Client: The target is a beta-propeller fold lactonase family protein from Micromonosporaceae.

Target sequence: MLYVANRGADTIAVFELTPALRRIAEVPCGGAWPRDLAIANNRIHAANQNSDTVVTFTTGRTPTPTGEVLHTGSPTCVLP

Starting binder, an 80-residue minibinder: QSILADYLARSPKDPNFTFDPKKDTITQEILSKDGKHLLAFIERDGKQRLHAFAVKDGRVIYKNSVEKPLGAVMVYDYNQ

The two are predicted to dock like this:
Amino acid sequence: MLYVANRGADTIAVFELTPALRRIAEVPCGGAWPRDLAIANNRIHAANQNSDTVVTFTTGRTPTPTGEVLHTGSPTCVLP
Amino acid sequence: QSILADYLARSPKDPNFTFDPKKDTITQEILSKDGKHLLAFIERDGKQRLHAFAVKDGRVIYKNSVEKPLGAVMVYDYNQ
């Protein structure tokens, strides 16, 4: 699946690619101004610059907050 | 050098996709880890679209696009 972070709207959109590009869900990113996304160990991490947080979600068709929130000073990149 | 530009140069023309270097700006592009999908944010006339291509035999086949807000970032997870 393709995950797209939308700044301003402050959402994570989920797209399927087969047979064609189609949005199947859109969920709040858990903060403001998602600057970056990363996927590791079947988790999505959203770095929300204007909330000074990294918020963690399950992967899949409907990403769900895990409850894990890292408070940082304005993260601009999610660690690989 | 754009990943998409290199693939387009090796690929048959598609009547449903045009690229005009004078009007179009590629703001992000991803080749999926499985090598089957090429995704590009392309800005034209102040509007951004997310374009999807299938990759086969070192060439791209156009699928479709959707309109996206400016400033989006994307990641791909082929596992789900």

Consultant: All structures and outcomes here are computed, and none is measured by experiment.

Client: Suppose the first round brings in M74W. Would the binder become a poorer one?

Consultant: Yes, a poorer one is predicted. The binder's Met74, in strand 5, rests against target Leu2 and Val4. Tryptophan instead meets target Arg7 and Arg35, and the pose shifts: position 74 takes over from binder Val73 in pairing with the backbone of target Ala5. The bulky ring probably pushes the strand out of register. The starting design remains the current lead.

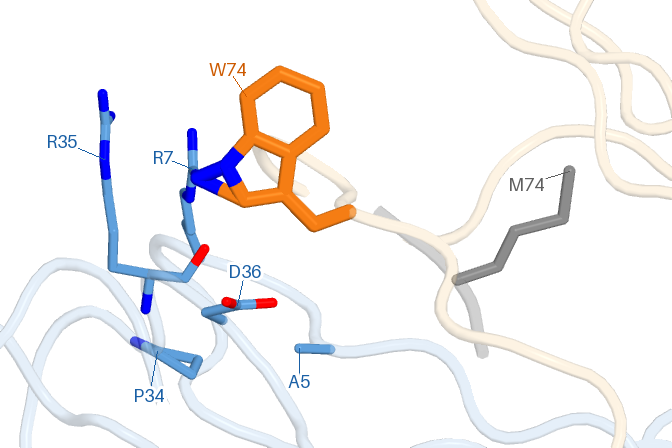
M74W near target Ala5, Arg7 and Arg35, with the old binder laid onto the new pose, the old side chain gray, the new one orange and target residues blue. Throughout, dashed lines are the polar contacts of just the one model drawn; the discussion ignores those that don't recur across predictions.

Client: I'm thinking about K68R. Is it worth it?

Consultant: Probably, yes. A gain in binding is predicted. The binder's loop residue Lys68 hydrogen-bonds to target Asn6. Arginine keeps that bond, lies against target Val4 and Phe15, and forms a salt bridge with Glu26, though it also nears the like-charged Arg23. Its broad, flat tip may suit this mixed surface better than lysine's, without any one contact being essential. This becomes the current lead.

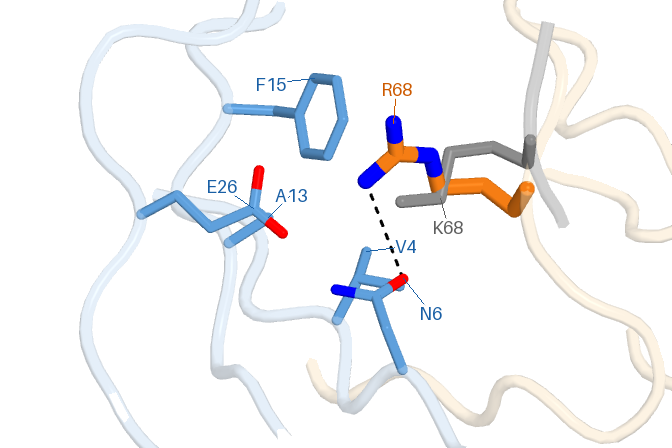
K68R with target Val4, Asn6, Phe15 and Glu26.

Client: Should N64I be avoided?

Consultant: Yes, predicted binding drops sharply. The binder's Asn64, in strand 4, touches target Leu21 and hydrogen-bonds to its backbone. Isoleucine's side chain cannot make that bond, which may be the cause, but the variant has no reliable modelled pose from which to read new contacts.

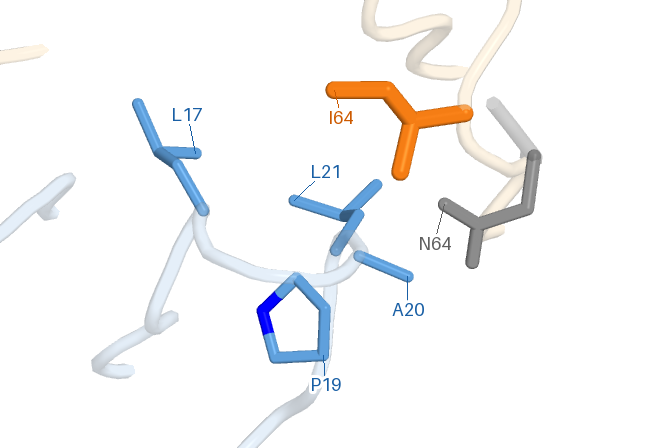
N64I laid onto the earlier design's pose, near target Leu17, Pro19, Ala20 and Leu21.

Client: Suppose the current lead had A52G. Would it bind less well?

Consultant: No, it is expected to be about as good. The binder's Ala52, in strand 3, touches target Leu21, while glycine hardly reaches it. Binder Val66 also loses Leu21, and binder Lys63 picks up target Ala20. The methyl group seems dispensable, but the lead stays.

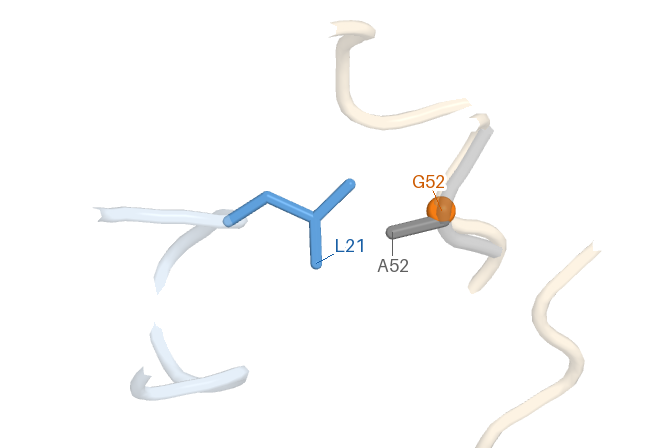
A52G beside target Leu21.

Client: Would I3L be worth making?

Consultant: Not for binding; no change is expected. Position 3 is in the binder's first helix, where neither isoleucine nor leucine keeps steady contact with the target.

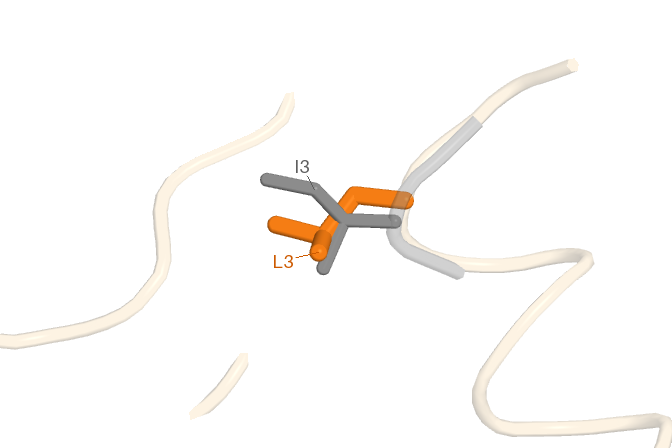
I3L, with no target residue close enough to draw.

Client: Should I stay away from Y76H?

Consultant: Not necessarily; it is predicted to be neutral. The binder's Tyr76, in strand 5, lies against target Met1, Leu2 and Leu17. Histidine lets go of Met1 but keeps the leucines, so a smaller ring appears sufficient. The lead keeps tyrosine.

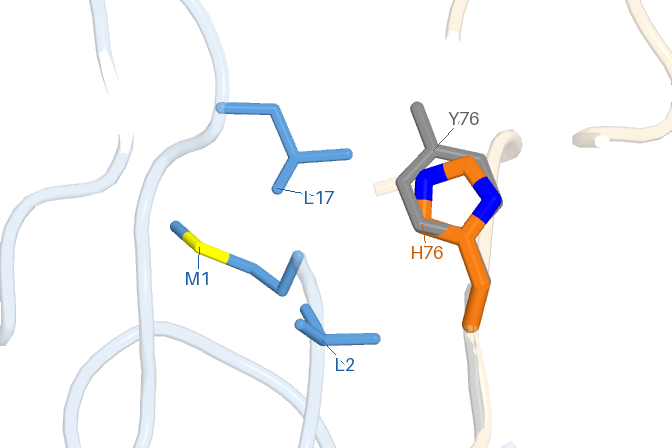
Y76H with target Met1, Leu2 and Leu17.

Client: Suppose the replacement is L39Q. Is that a poorer binder?

Consultant: Yes, a poorer one, by prediction. The binder's Leu39, in strand 2, sits against target Leu2 and Leu17. Glutamine reaches both, but a polar amide is probably a poor partner for these greasy side chains. Strand 5 also loosens, with binder Val75 losing target Tyr3 and binder Tyr76 losing target Met1 and Leu2.

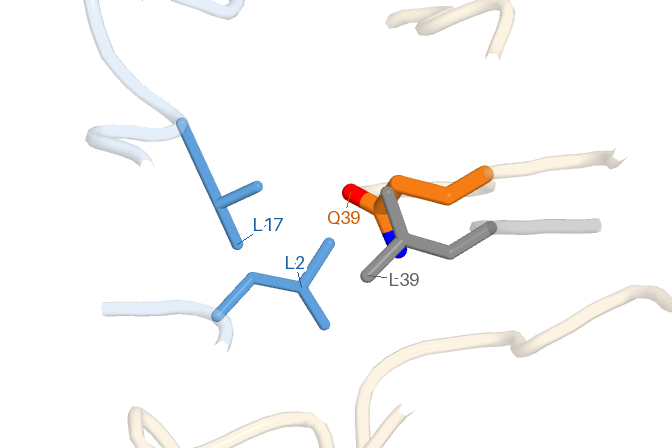
L39Q with target Leu2 and Leu17.

Client: I'm considering N64Y. Is it worthwhile?

Consultant: Probably not; binding is predicted to fall steeply. Tyrosine touches target Ala20 and Leu21 but gives up asparagine's hydrogen bond to the Leu21 backbone. The binder's neighbouring Lys63 also loses its bond to the backbone of target Leu17. Taken with isoleucine, this suggests the target loop needs a compact polar partner here.

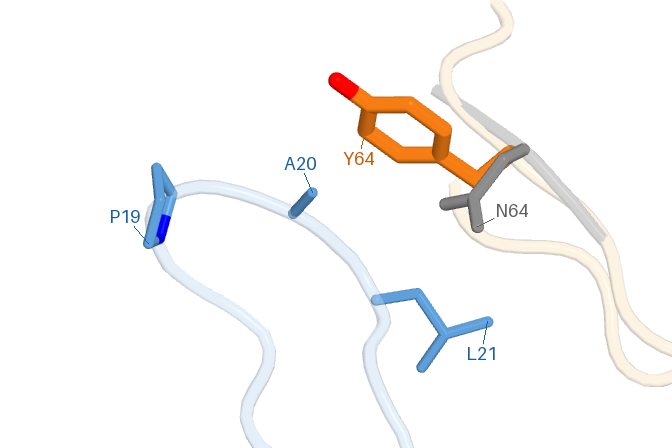
N64Y with target Pro19, Ala20 and Leu21.

Client: Is D77T one to avoid?

Consultant: Yes, modelled binding drops. The binder's Asp77, in strand 5, pairs backbone to backbone with target Met1 and touches Tyr3 and Ile39, and threonine does the same. Elsewhere, binder Gln80 loses target Met1 and binder Arg68 loses target Val4. The contacts at position 77 do not explain the decline.

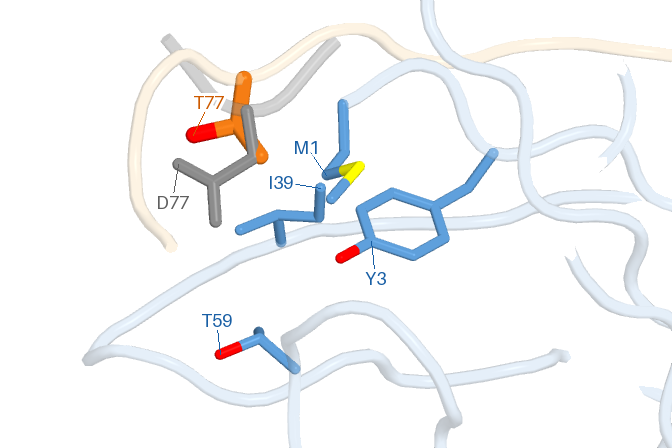
D77T with target Met1, Tyr3, Ile39 and Thr59.

Client: Suppose V73A were present. Would binding suffer?

Consultant: Yes, it is predicted to. The binder's Val73 pairs with the backbone of target Ala5 and leans on Asp36. Alanine keeps the pairing but no longer reaches Asp36, and binder Arg68 and Gln80 lose the same contacts as last round. Valine's branched side chain likely helps both by filling space and by favoring a strand.

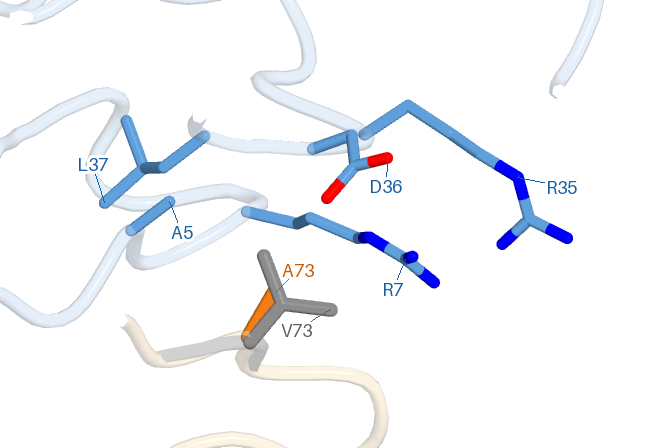
V73A with target Ala5, Arg35, Asp36 and Leu37.

Client: What about V55I? Is it worth a try?

Consultant: Not for binding, which is expected to stay level. Neither residue at this spot in the binder's strand 3 holds a target contact. Binder Arg68 again slips off target Val4, so that loss alone is a weak explanation for other declines.

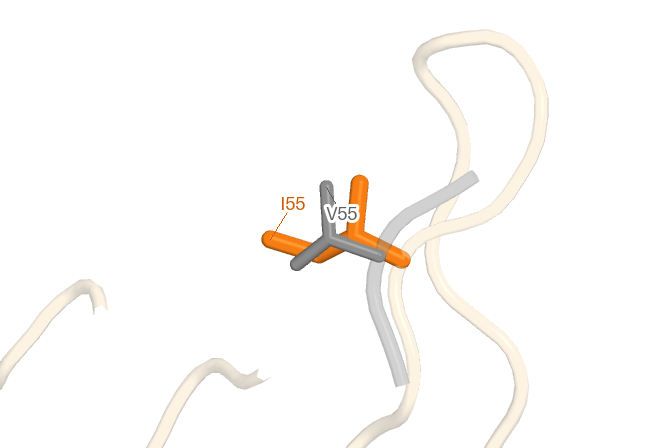
V55I, with no target residue near enough to show.

Client: Should G71E be avoided?

Consultant: Yes, binding is computed to weaken. The backbone of binder Gly71, in the loop before strand 5, hydrogen-bonds to target Arg7. Glutamate keeps this bond and touches target Arg7 and Trp33, but forms no salt bridge, while binder Val73 loses target Asp36. The loop may depend on glycine's flexibility to seat the strand.

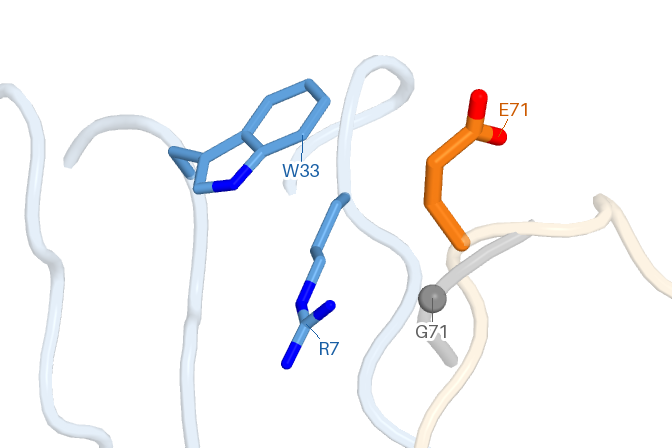
G71E with target Arg7 and Trp33.

Client: Suppose this round uses A72Y. Would the binder be worse off?

Consultant: Yes, the prediction is for a poorer binder. Its Ala72, at the start of strand 5, only grazes target Val4, Ala5 and Asn6. Tyrosine lies against target Arg7 and Trp33 and pairs with the Arg7 backbone, but the pose moves and binder Arg68 leaves target Val4 and Phe15. The ring probably cannot fit the original arrangement.

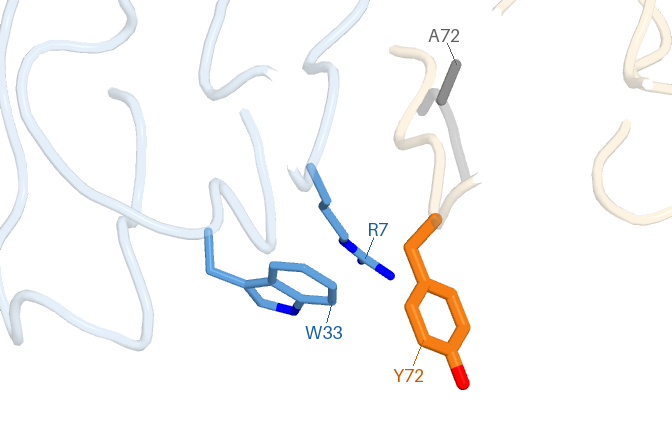
A72Y with target Arg7 and Trp33, the old binder laid onto the new pose.

Client: I'm thinking about A72V at the same position. Worth it?

Consultant: Probably not; predicted binding falls. Valine makes firmer contact with target Val4 than alanine does, but binder Arg68 loses Val4, binder Pro69 loses target Asn6, and binder Val75 loses target Tyr3. Even modest extra bulk here seems to disturb the neighbours.

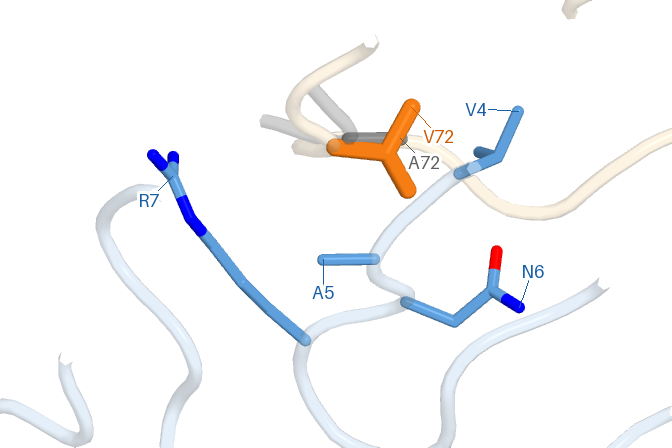
A72V with target Val4, Ala5, Asn6 and Arg7.

Client: Should I steer clear of Q80D?

Consultant: Not necessarily; it is neutral in the predictions. Gln80, the binder's last residue, touches target Met1 and hydrogen-bonds to Thr59. Aspartate holds no lasting contact, which suggests glutamine's interactions add little. The lead keeps Gln80.

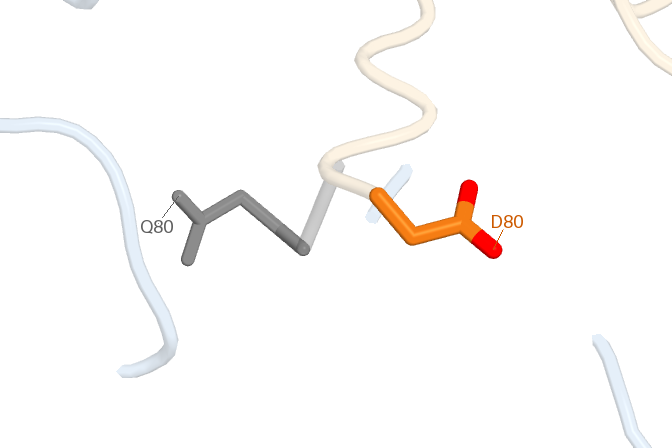
Q80D, with the old binder laid onto the new pose and no target residue close enough to draw.

Client: Suppose R68V were present. Would that make a poorer binder?

Consultant: No, it is predicted to be about as good. Valine drops all of arginine's contacts, including the salt bridge to target Glu26, but also escapes the nearby positive charge of Arg23. Binder Leu50 gains target Leu2, and binder Val73 gains target Arg35. These may compensate, so the salt bridge looks optional. Arg68 stays in the current lead.

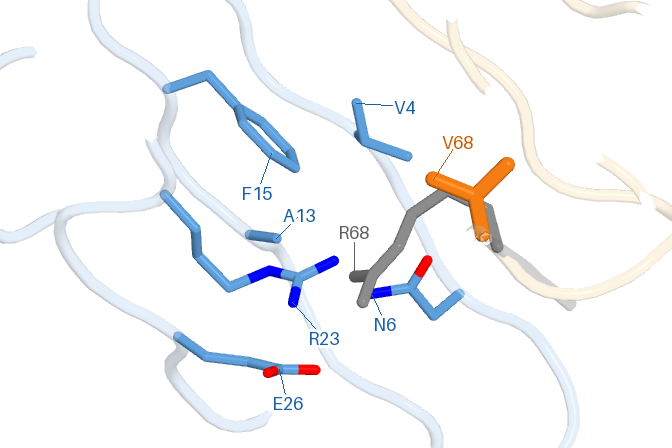
R68V with target Asn6, Phe15, Arg23 and Glu26.

Client: Is L50I worth making?

Consultant: Probably not; a large fall in binding is predicted. Leucine and isoleucine both touch target Leu21 from the binder's strand 3, yet the pose shifts. Binder Met74 now pairs with target Ala5, as tryptophan did in the first round, and binder Arg68 loses target Val4, Asn6 and Phe15. Branching nearer the backbone may spoil the fit, though the local contact does not show how.

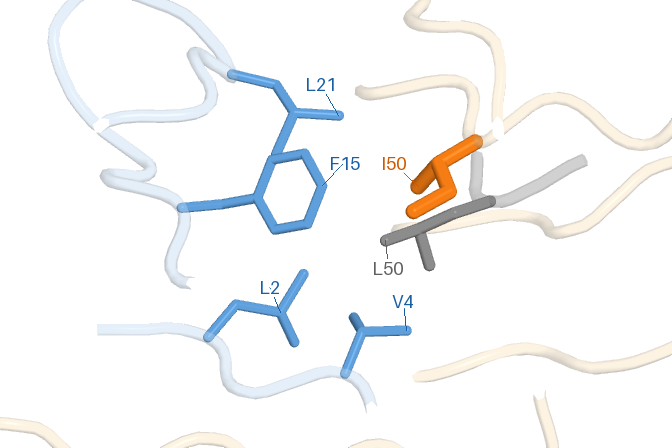
L50I with target Leu2, Val4, Phe15 and Leu21.

Client: Should Q80S be avoided?

Consultant: No, it greatly boosts predicted binding. Serine trades glutamine's contact with target Met1 and bond to Thr59 for hydrogen bonds to the target's Met1 backbone and Tyr3. Its short hydroxyl side chain probably fastens the end of the paired strands, which aspartate does not do. This becomes the current lead.

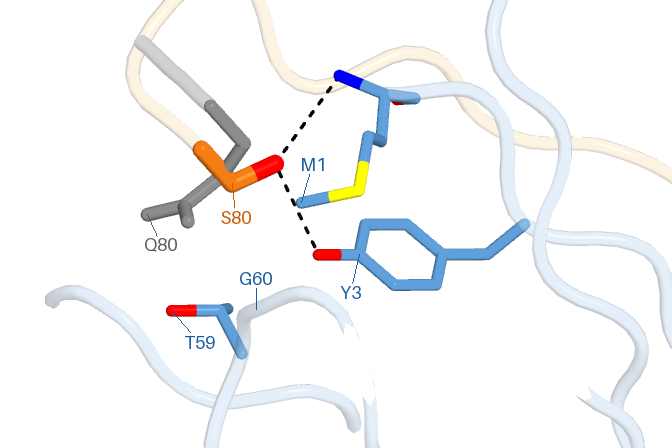
Q80S with target Met1, Tyr3, Thr59 and Gly60.

Client: Which design is best overall?

Consultant: The one carrying K68R/Q80S. It is predicted to bind far better than the start, with a confidently modelled interface.

Final sequence: QSILADYLARSPKDPNFTFDPKKDTITQEILSKDGKHLLAFIERDGKQRLHAFAVKDGRVIYKNSVERPLGAVMVYDYNS

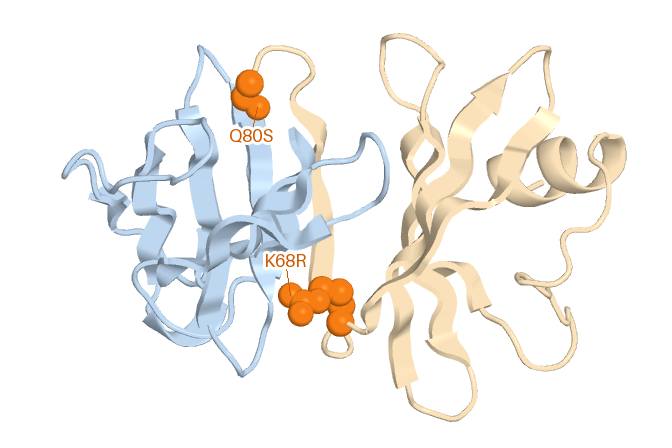
The final complex, with the target pale blue, the binder pale orange and the side chains that differ from the start as orange spheres.

Client: So what does this target want from a binder?

Consultant: The predictions favor a strand paired in register with the target's first strand, with binder Val73, Val75 and Asp77 opposite target Ala5, Tyr3 and Met1. They favor a small hydroxyl at binder position 80 and arginine over lysine at 68, although valine does about as well there.

On the binder's other strands, they favor leucine at 39 against target Leu2 and Leu17, leucine at 50 against target Leu21, and asparagine at 64 bonding to the Leu21 backbone. Binder positions 3, 52, 55 and 76 tolerate the modest replacements tried.

They disfavor added bulk at binder positions 71, 72 and 74, a smaller side chain at 73, threonine at 77, a polar residue at 39 and, most strongly, isoleucine at 50 or a large hydrophobic residue at 64. New contacts are not expected to help when they come at the cost of the strand's fit.